Designing a minibinder for an AraC family transcriptional regulator from Dictyoglomus

Target sequence: MNVGKRIRETRKKHNMKLEDLAEKTGLSLSYISLIERGLKNPSLKALERIAKAFNLPTSYFFSEDNDETIETFLRTKTSLDEDERRMIIQLIKSLESKKGVRRTD

Starting binder sequence: SLEDIRFLSNIVDILYDKIVNNPDLFSEDDLKRFKGIFGTLFNDVAEEMKKAPAEETLNLLFSLASYYDTMQALIEAKKAQ

Co-folded model of the target and the binder:
Amino acid sequence: MNVGKRIRETRKKHNMKLEDLAEKTGLSLSYISLIERGLKNPSLKALERIAKAFNLPTSYFFSEDNDETIETFLRTKTSLDEDERRMIIQLIKSLESKKGVRRTD
Amino acid sequence: SLEDIRFLSNIVDILYDKIVNNPDLFSEDDLKRFKGIFGTLFNDVAEEMKKAPAEETLNLLFSLASYYDTMQALIEAKKAQ
């Protein structure tokens, strides 16, 4: 699931129109629409504003439900090895759980 | 593809922000591994830039180079402690 689709699903779960999200985030309606449709990549600042509008951490859009998607992307689209991919996934997951990063391998 | 570049850009920005805002959580060895990760991704994105030049791809290259250099700076800071 891409980030834009996850934003759309979260918005609808909160019963928010595109206009409502635009107002809460200070982002233009057209920009949010393009992001949700996967036609525009949100900046980190945009993601932070969107996550704040939902009272969610920014990492929610790369949360545990998305870790298989991230792993598959890294495995198929990059030259990273298994250990490097695992390290990325664990760091992203640590944003959600607030547990420490594993430092002793 | 541009979709892949956008997805990767989000991932590396999140990694970078976590590392630079929490430098004490990461050992010198962790930082060397993240530096290697940014280097490998730079090479992958550079290959994509050759195939399909695009402003977003170029911006990601600059970000990866910057993140790579920042990892090196953090490594040096750890050695000085």
């Amino acid at each position: 699931m891409n980030v834009g689709k996850r934003i759309r699903e979260t918005r609808k779960k909160h019963n928010m129109k595109l206009e409502d999200l635009a107002e809460k985030t200070g982002l233009s309606l057209s920009y949010i629409s393009l992001i949700e449709r996967g036609l525009k990549n949100p900046s980190l600042k945009a993601l932070e504003r969107i996550a704040k509008a939902f009272n969610l951490p920014t990492s929610y859009f790369f949360s545990e439900d998305n870790d298989e998607t991230i792993e598959t992307f890294l495995r198929t689209k990059t030259s990273l090895d298994e250990d490097e991919r695992r390290m990325i996934i664990q760091l992203i997951k640590s944003l959600e759980s607030k547990k420490g990063v594993r430092r002793t391998d | 593809s541009l979709e892949d570049i956008r997805f990767l850009s989000n991932i590396v920005d999140i990694l970078y922000d976590k590392i630079v805002n929490n430098p004490d959580l990461f050992s010198e060895d962790d930082l060397k591994r993240f530096k290697g990760i940014f280097g490998t991704l730079f090479n992958d994105v550079a290959e994509e830039m050759k195939k399909a030049p695009a402003e977003e791809t170029l911006n990601l290259l600059f970000s990866l180079a910057s993140y790579y250099d920042t990892m090196q700076a953090l490594i040096e800071a750890k050695k000085a402690q």

All structures and binding outcomes here are computed predictions, and none has been measured.

In the first trial, the binder swaps F7->W + N10->E are predicted to impair recognition of the target: true or false? True. In the binder's first helix, F7 rests against target F62, I70 and F73, and N10 against target F62. The variant cannot be placed reliably, perhaps because extra bulk or a new charge suits this hydrophobic patch poorly. The starting design stays.

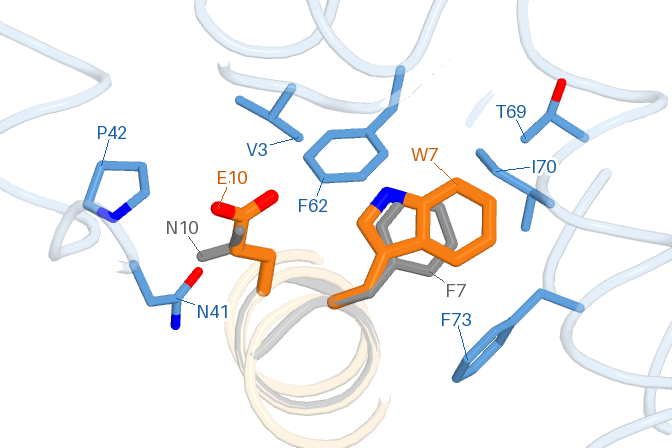
F7->W + N10->E overlaid on the earlier pose near target F62, I70 and F73, with old side chains gray, new ones orange and target residues blue. These views use one predicted model apiece and draw its polar contacts as dashes; the text goes by what most predictions agree on, which may be fewer bonds.

Is F34->Y + D44->R expected to enhance or reduce affinity? It is expected to reduce it greatly. In the second helix, binder F34 lies against target M87 and L91, while binder D44 hydrogen-bonds to target S79, including its backbone. No dependable pose emerges. Arginine probably cannot replace aspartate as a hydrogen-bond acceptor, though this trial does not separate the swaps.

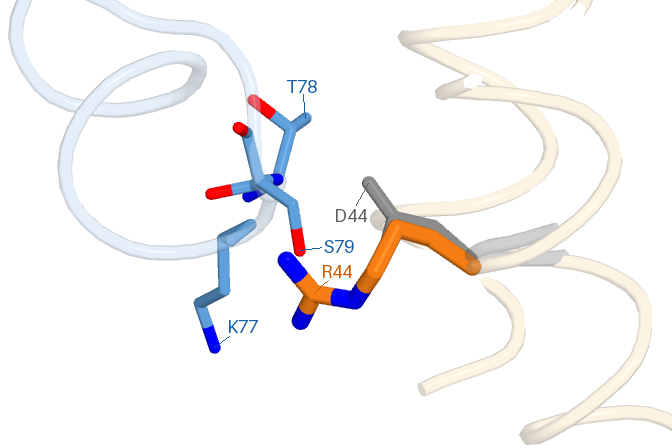
D44->R overlaid on the earlier pose beside target K77, T78 and S79.

Is the D17->E variant predicted to be the better binder? No, it is predicted to be comparable, and is not kept. Binder D17 touches target L44 and sits near the like-charged target E48. The longer glutamate makes no lasting contact, so losing a contact and easing a repulsion may cancel out.

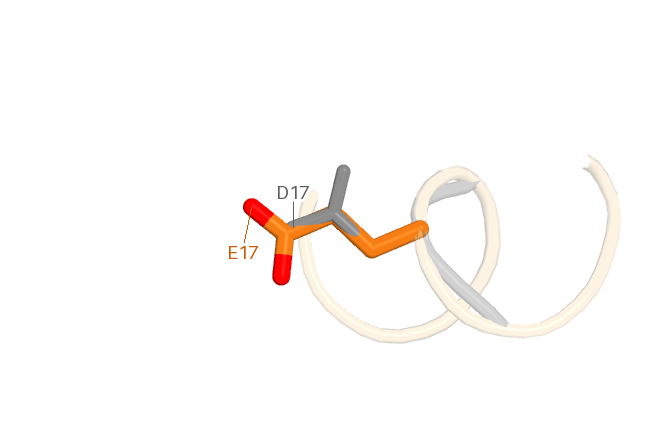
D17->E with the old binder overlaid on the new pose and no target residue close enough to draw.

Would E56->S be bad news for predicted binding? No, neither good nor bad, and it is dropped. Neither side chain at this third-helix position holds on to the target. Binder K18 loses its hydrogen bond to target S94, at no evident cost.

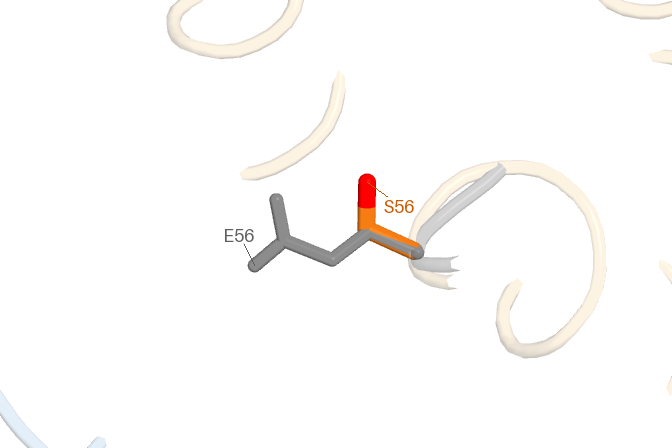
E56->S with the old binder overlaid on the new pose and no target residue close enough to draw.

Is modelled binding enhanced by N10->F + L60->Y? Yes, and both swaps carry forward. Where binder N10 meets only target F62, phenylalanine also reaches target V3, P42 and L47. Binder F7 additionally picks up target M1. Binder position 60 stays off the interface, so filling a hydrophobic pocket with F10 is the likelier cause, though it is not tested alone.

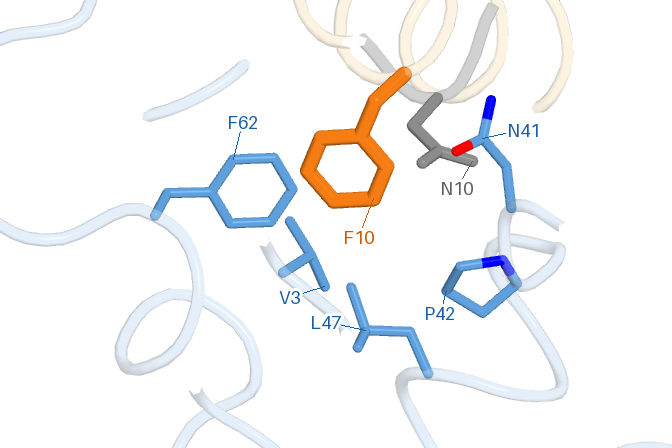
N10->F among target V3, N41, P42, L47 and F62.

D4->E + F34->Y would impair predicted recognition: true? Not true; it stays about level with the best design so far, which is retained. Binder E4 preserves the salt bridge to target K77 and the contact with target F73. Binder Y34 still meets target M87 and L91, adding a hydrogen bond to the M87 backbone. This tolerance points to D44->R as the likelier problem earlier.

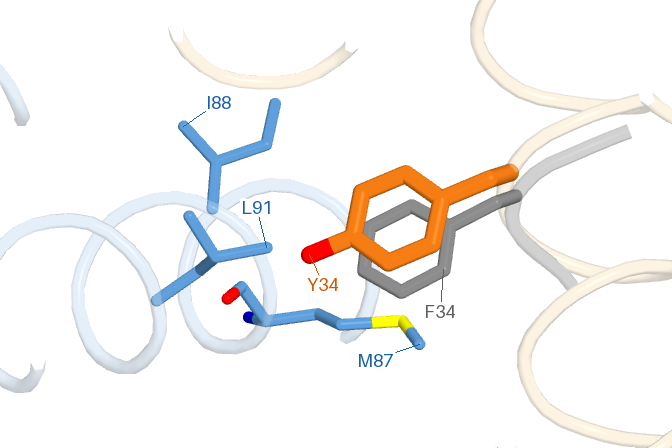
F34->Y beside target M87, I88 and L91.

Should L15->Y + R33->Y be expected to raise or lower affinity? It is expected to lower it sharply. Binder L15 nestles against target I88 and L91, and binder R33 against target M87. The variant's placement is uncertain; bulky rings may crowd this target helix.

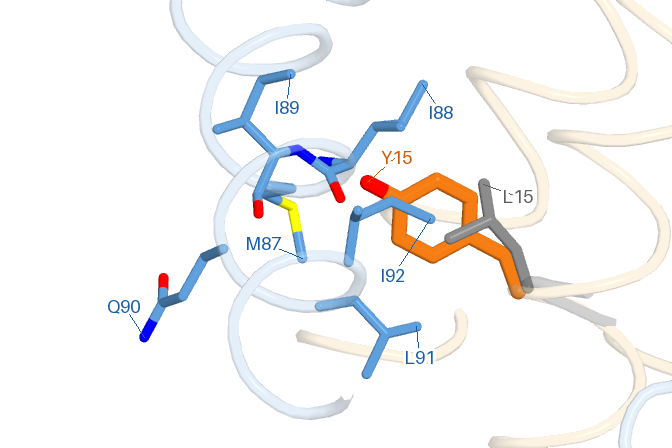
L15->Y overlaid on the earlier pose near target M87, I88, L91 and I92.

Does L8->M + V12->A make the better binder in the predictions? Yes, by a wide margin, and it becomes the best design so far. Binder L8 touches only target F73, whereas the longer, flexible methionine also reaches target K77 and T78. Binder position 12 has no stable target contact either way. Binder E3 gains a hydrogen bond to the target M1 backbone, and the binder R6 backbone gains one to target N41. The first helix may sit better, but the credit belongs to the pair.

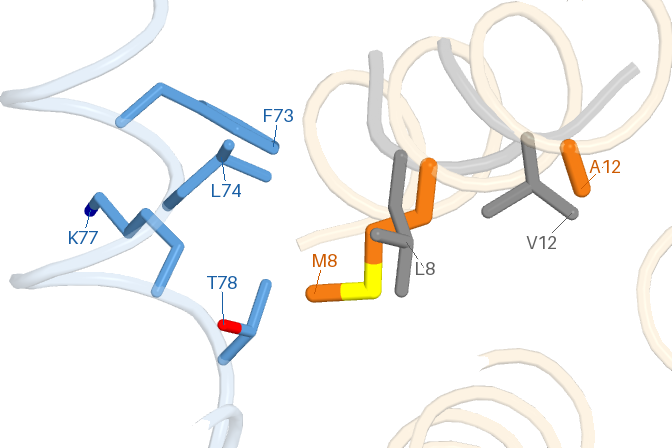
L8->M + V12->A near target F73, L74, K77 and T78.

Is K18->Y + D44->Y bad news for computed binding? Yes, and both are discarded. Binder Y18 keeps the lysine's contacts with target L91 and L95, adding target L44 and a hydrogen bond to target S94. Binder Y44, however, only grazes target K77 and gives up the hydrogen bonds to target S79, which plausibly outweighs those gains.

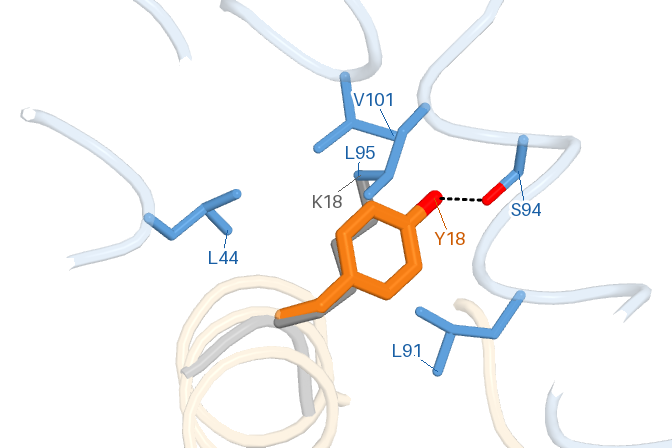
K18->Y near target L44, L91, S94 and L95.

Does F10->Y enhance predicted binding? No, it diminishes it. The added hydroxyl hydrogen-bonds to the target P42 backbone, but the ring loses target L47, and binder I14 loses target F62. This pocket seems to prefer a wholly nonpolar ring, even over an extra hydrogen bond.

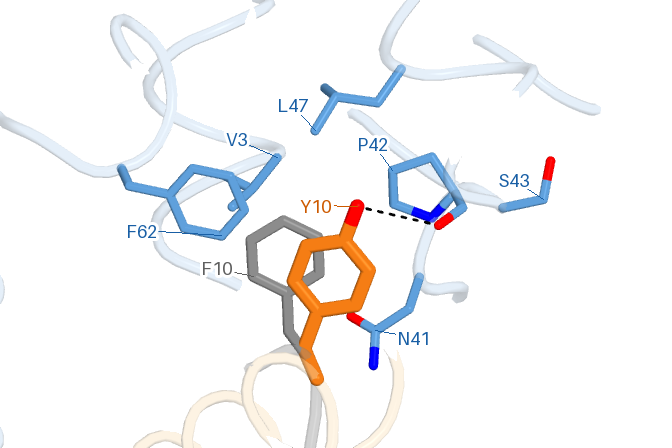
F10->Y among target V3, P42, L47 and F62.

Is it true that D13->N + I37->L would impair modelled recognition? It is true. Binder position 13 merely brushes the target, at N41 before and S43 after. Binder L37 meets target L80, E84 and I88 just as isoleucine does. These contacts explain little, though elsewhere binder E3 loses its hydrogen bond and binder D30 loses target M87.

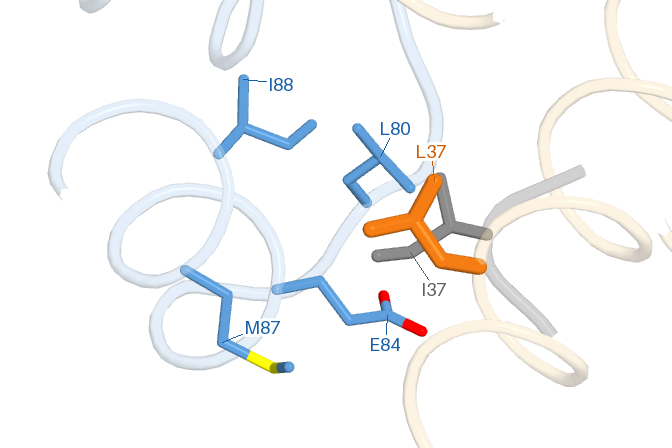
I37->L beside target L80, E84, M87 and I88.

Is I19->Y + I37->M expected to strengthen or weaken affinity? It is expected to weaken it considerably. Binder position 19 loses its faint touch on target L91, while binder M37 adds target M87 to the isoleucine's contacts. Binder L15 leaves target L91 and binder I11 trades target I70 for I88, suggesting that the larger side chains disturb neighboring packing.

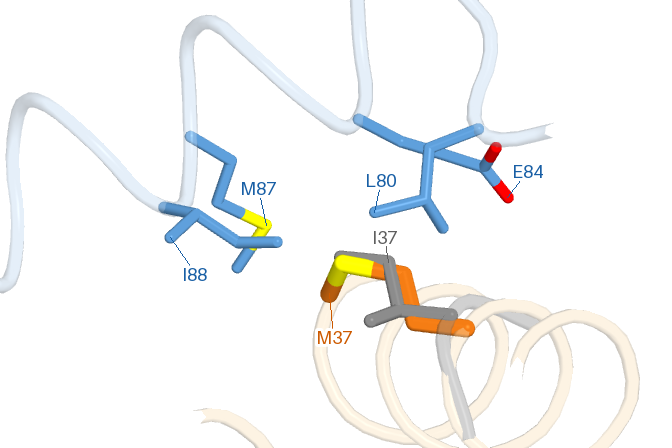
I37->M beside target L80, E84, M87 and I88.

Is N21->E predicted to give the better binder? Yes, and the swap is kept. Binder N21 has no regular target partner, and glutamate lands near the like-charged target E48, which does not explain a gain. The benefit may be indirect: binder D17 now hydrogen-bonds to the target L44 backbone, and binder K18 also settles against that leucine.

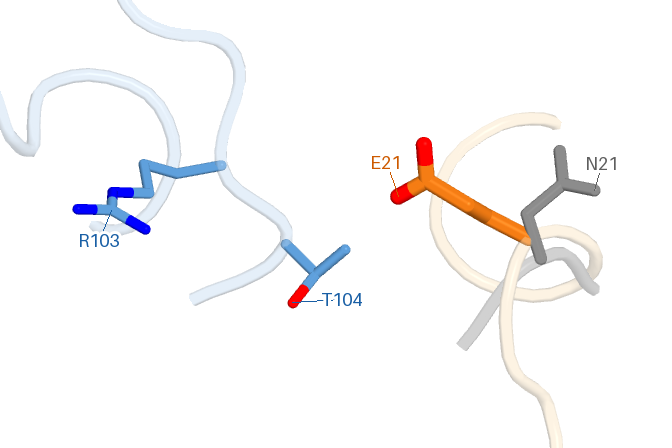
N21->E near target R103 and T104.

Might D30->F + I37->Y be bad news for predicted binding? Yes, very bad. Binder F30 touches target M87 as aspartate does, and binder Y37 adds that methionine to the isoleucine's partners. But binder F26 loses target L91 and binder L41 loses target L80, as though the rings prop the surfaces apart.

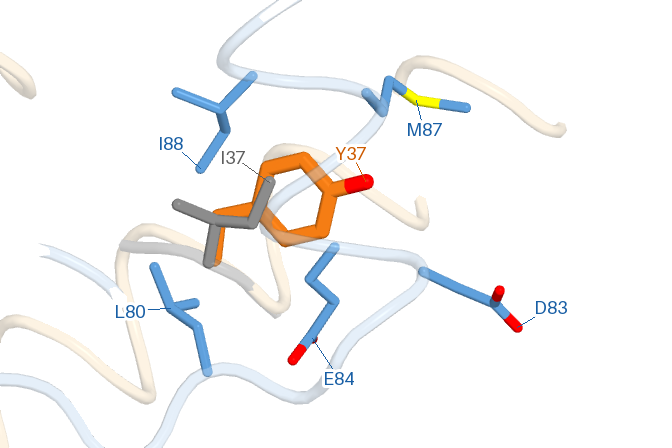
I37->Y near target L80, E84, M87 and I88.

Is computed binding enhanced by I14->E + K18->Q? No, it is greatly diminished. Binder I14 covers target L44 and F62, and binder K18 lies along target L44, L91 and L95. The variant finds no trustworthy pose. Burying a charge here is probably costly, and glutamine offers less hydrocarbon than lysine.

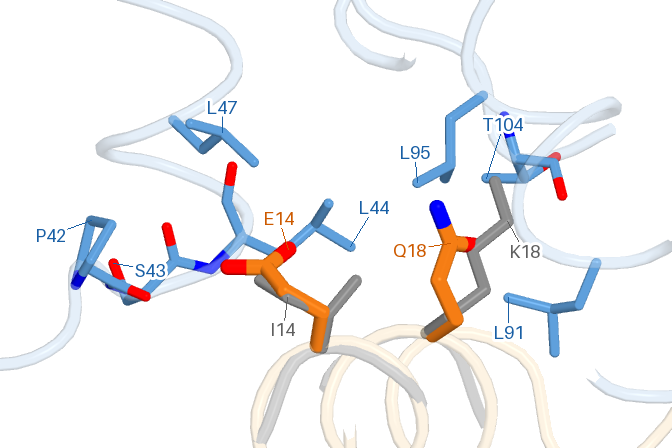
I14->E + K18->Q overlaid on the earlier pose near target L44, L47, L91 and L95.

I14->V + D44->T would impair predicted recognition: true or false? True, and severely. The smaller binder V14 keeps target F62 but exchanges target L44 for L95. Binder T44 only skims target K77 and T78, without the hydrogen bonds to target S79. Either shortening could be responsible.

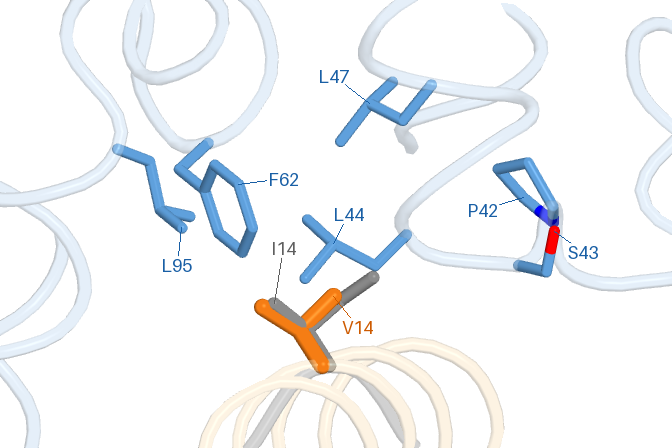
I14->V near target L44, F62 and L95.

Would E3->M + L41->V be expected to enhance or reduce affinity? It is expected to reduce it. Binder M3 cannot make the glutamate's hydrogen bond to the target M1 backbone. The shorter binder V41 holds target L80 but no longer reaches T78. Both losses may contribute.

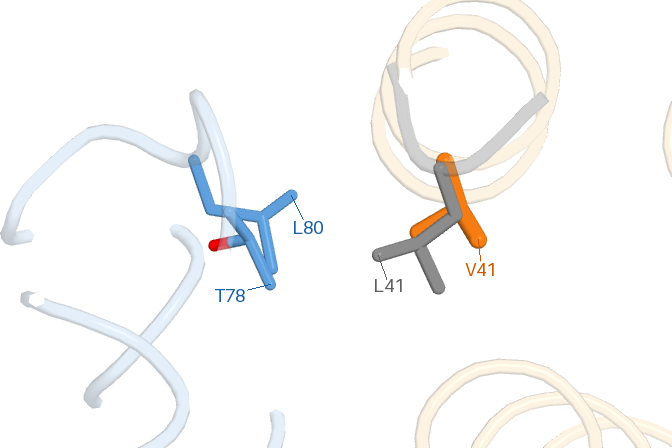
L41->V beside target T78 and L80.

Is the E3->F variant the better binder as modelled? No, it is predicted to be far worse. Phenylalanine forfeits the hydrogen bond to target M1 and finds no lasting contact, while binder F10 slips from target L47. As with methionine, a nonpolar side chain seems ill suited to facing the target's amino terminus.

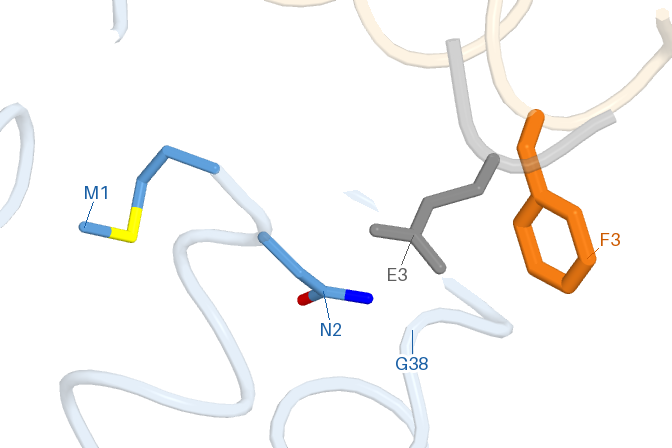
E3->F near target M1, N2 and G38.

Does I14->Y + E21->M spell bad news for predicted binding? Yes, the drop is large. Binder Y14 adds target I92 and L95 to L44 and F62, yet binder K18 loses target L91. Binder M21 makes no consistent contact and removes the glutamate that helped earlier. Crowding or that removal could explain the result.

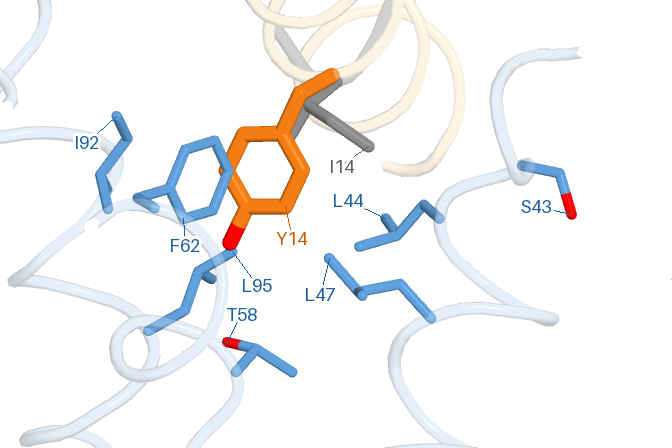
I14->Y among target L44, F62, I92 and L95.

The overall best design carries L8->M + N10->F + V12->A + N21->E + L60->Y. It is predicted to bind far better than the start, with a confidently modelled interface.

Final binder sequence: SLEDIRFMSFIADILYDKIVENPDLFSEDDLKRFKGIFGTLFNDVAEEMKKAPAEETLNYLFSLASYYDTMQALIEAKKAQ

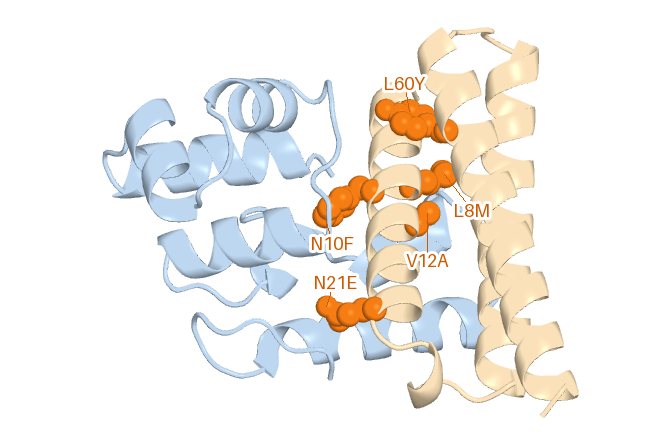
The final complex, with the target pale blue, the binder pale orange and side chains that differ from the start as orange spheres.

The predictions favor a close-fitting hydrophobic face on the binder's first two helices. Binder position 10 wants phenylalanine for the pocket of target V3, P42, L47 and F62. Methionine at binder position 8, paired with A12, suits target F73, K77 and T78. Binder F7, I11, I14, L15, F34, I37 and L41 complete the face, with tyrosine tolerated at 34.

Around it, the predictions favor binder E3 at the target M1 backbone, an acid at binder position 4 for target K77, binder D44 for target S79, binder K18 along the target's leucines, and binder E21. They disfavor tyrosine at binder position 10 and nonpolar residues at 3. Every variant altering binder I14, I37 or D44 also fares worse, though always alongside another swap, so these are best left alone. Above all, avoid bulk that gains contacts for one side chain while displacing its neighbors.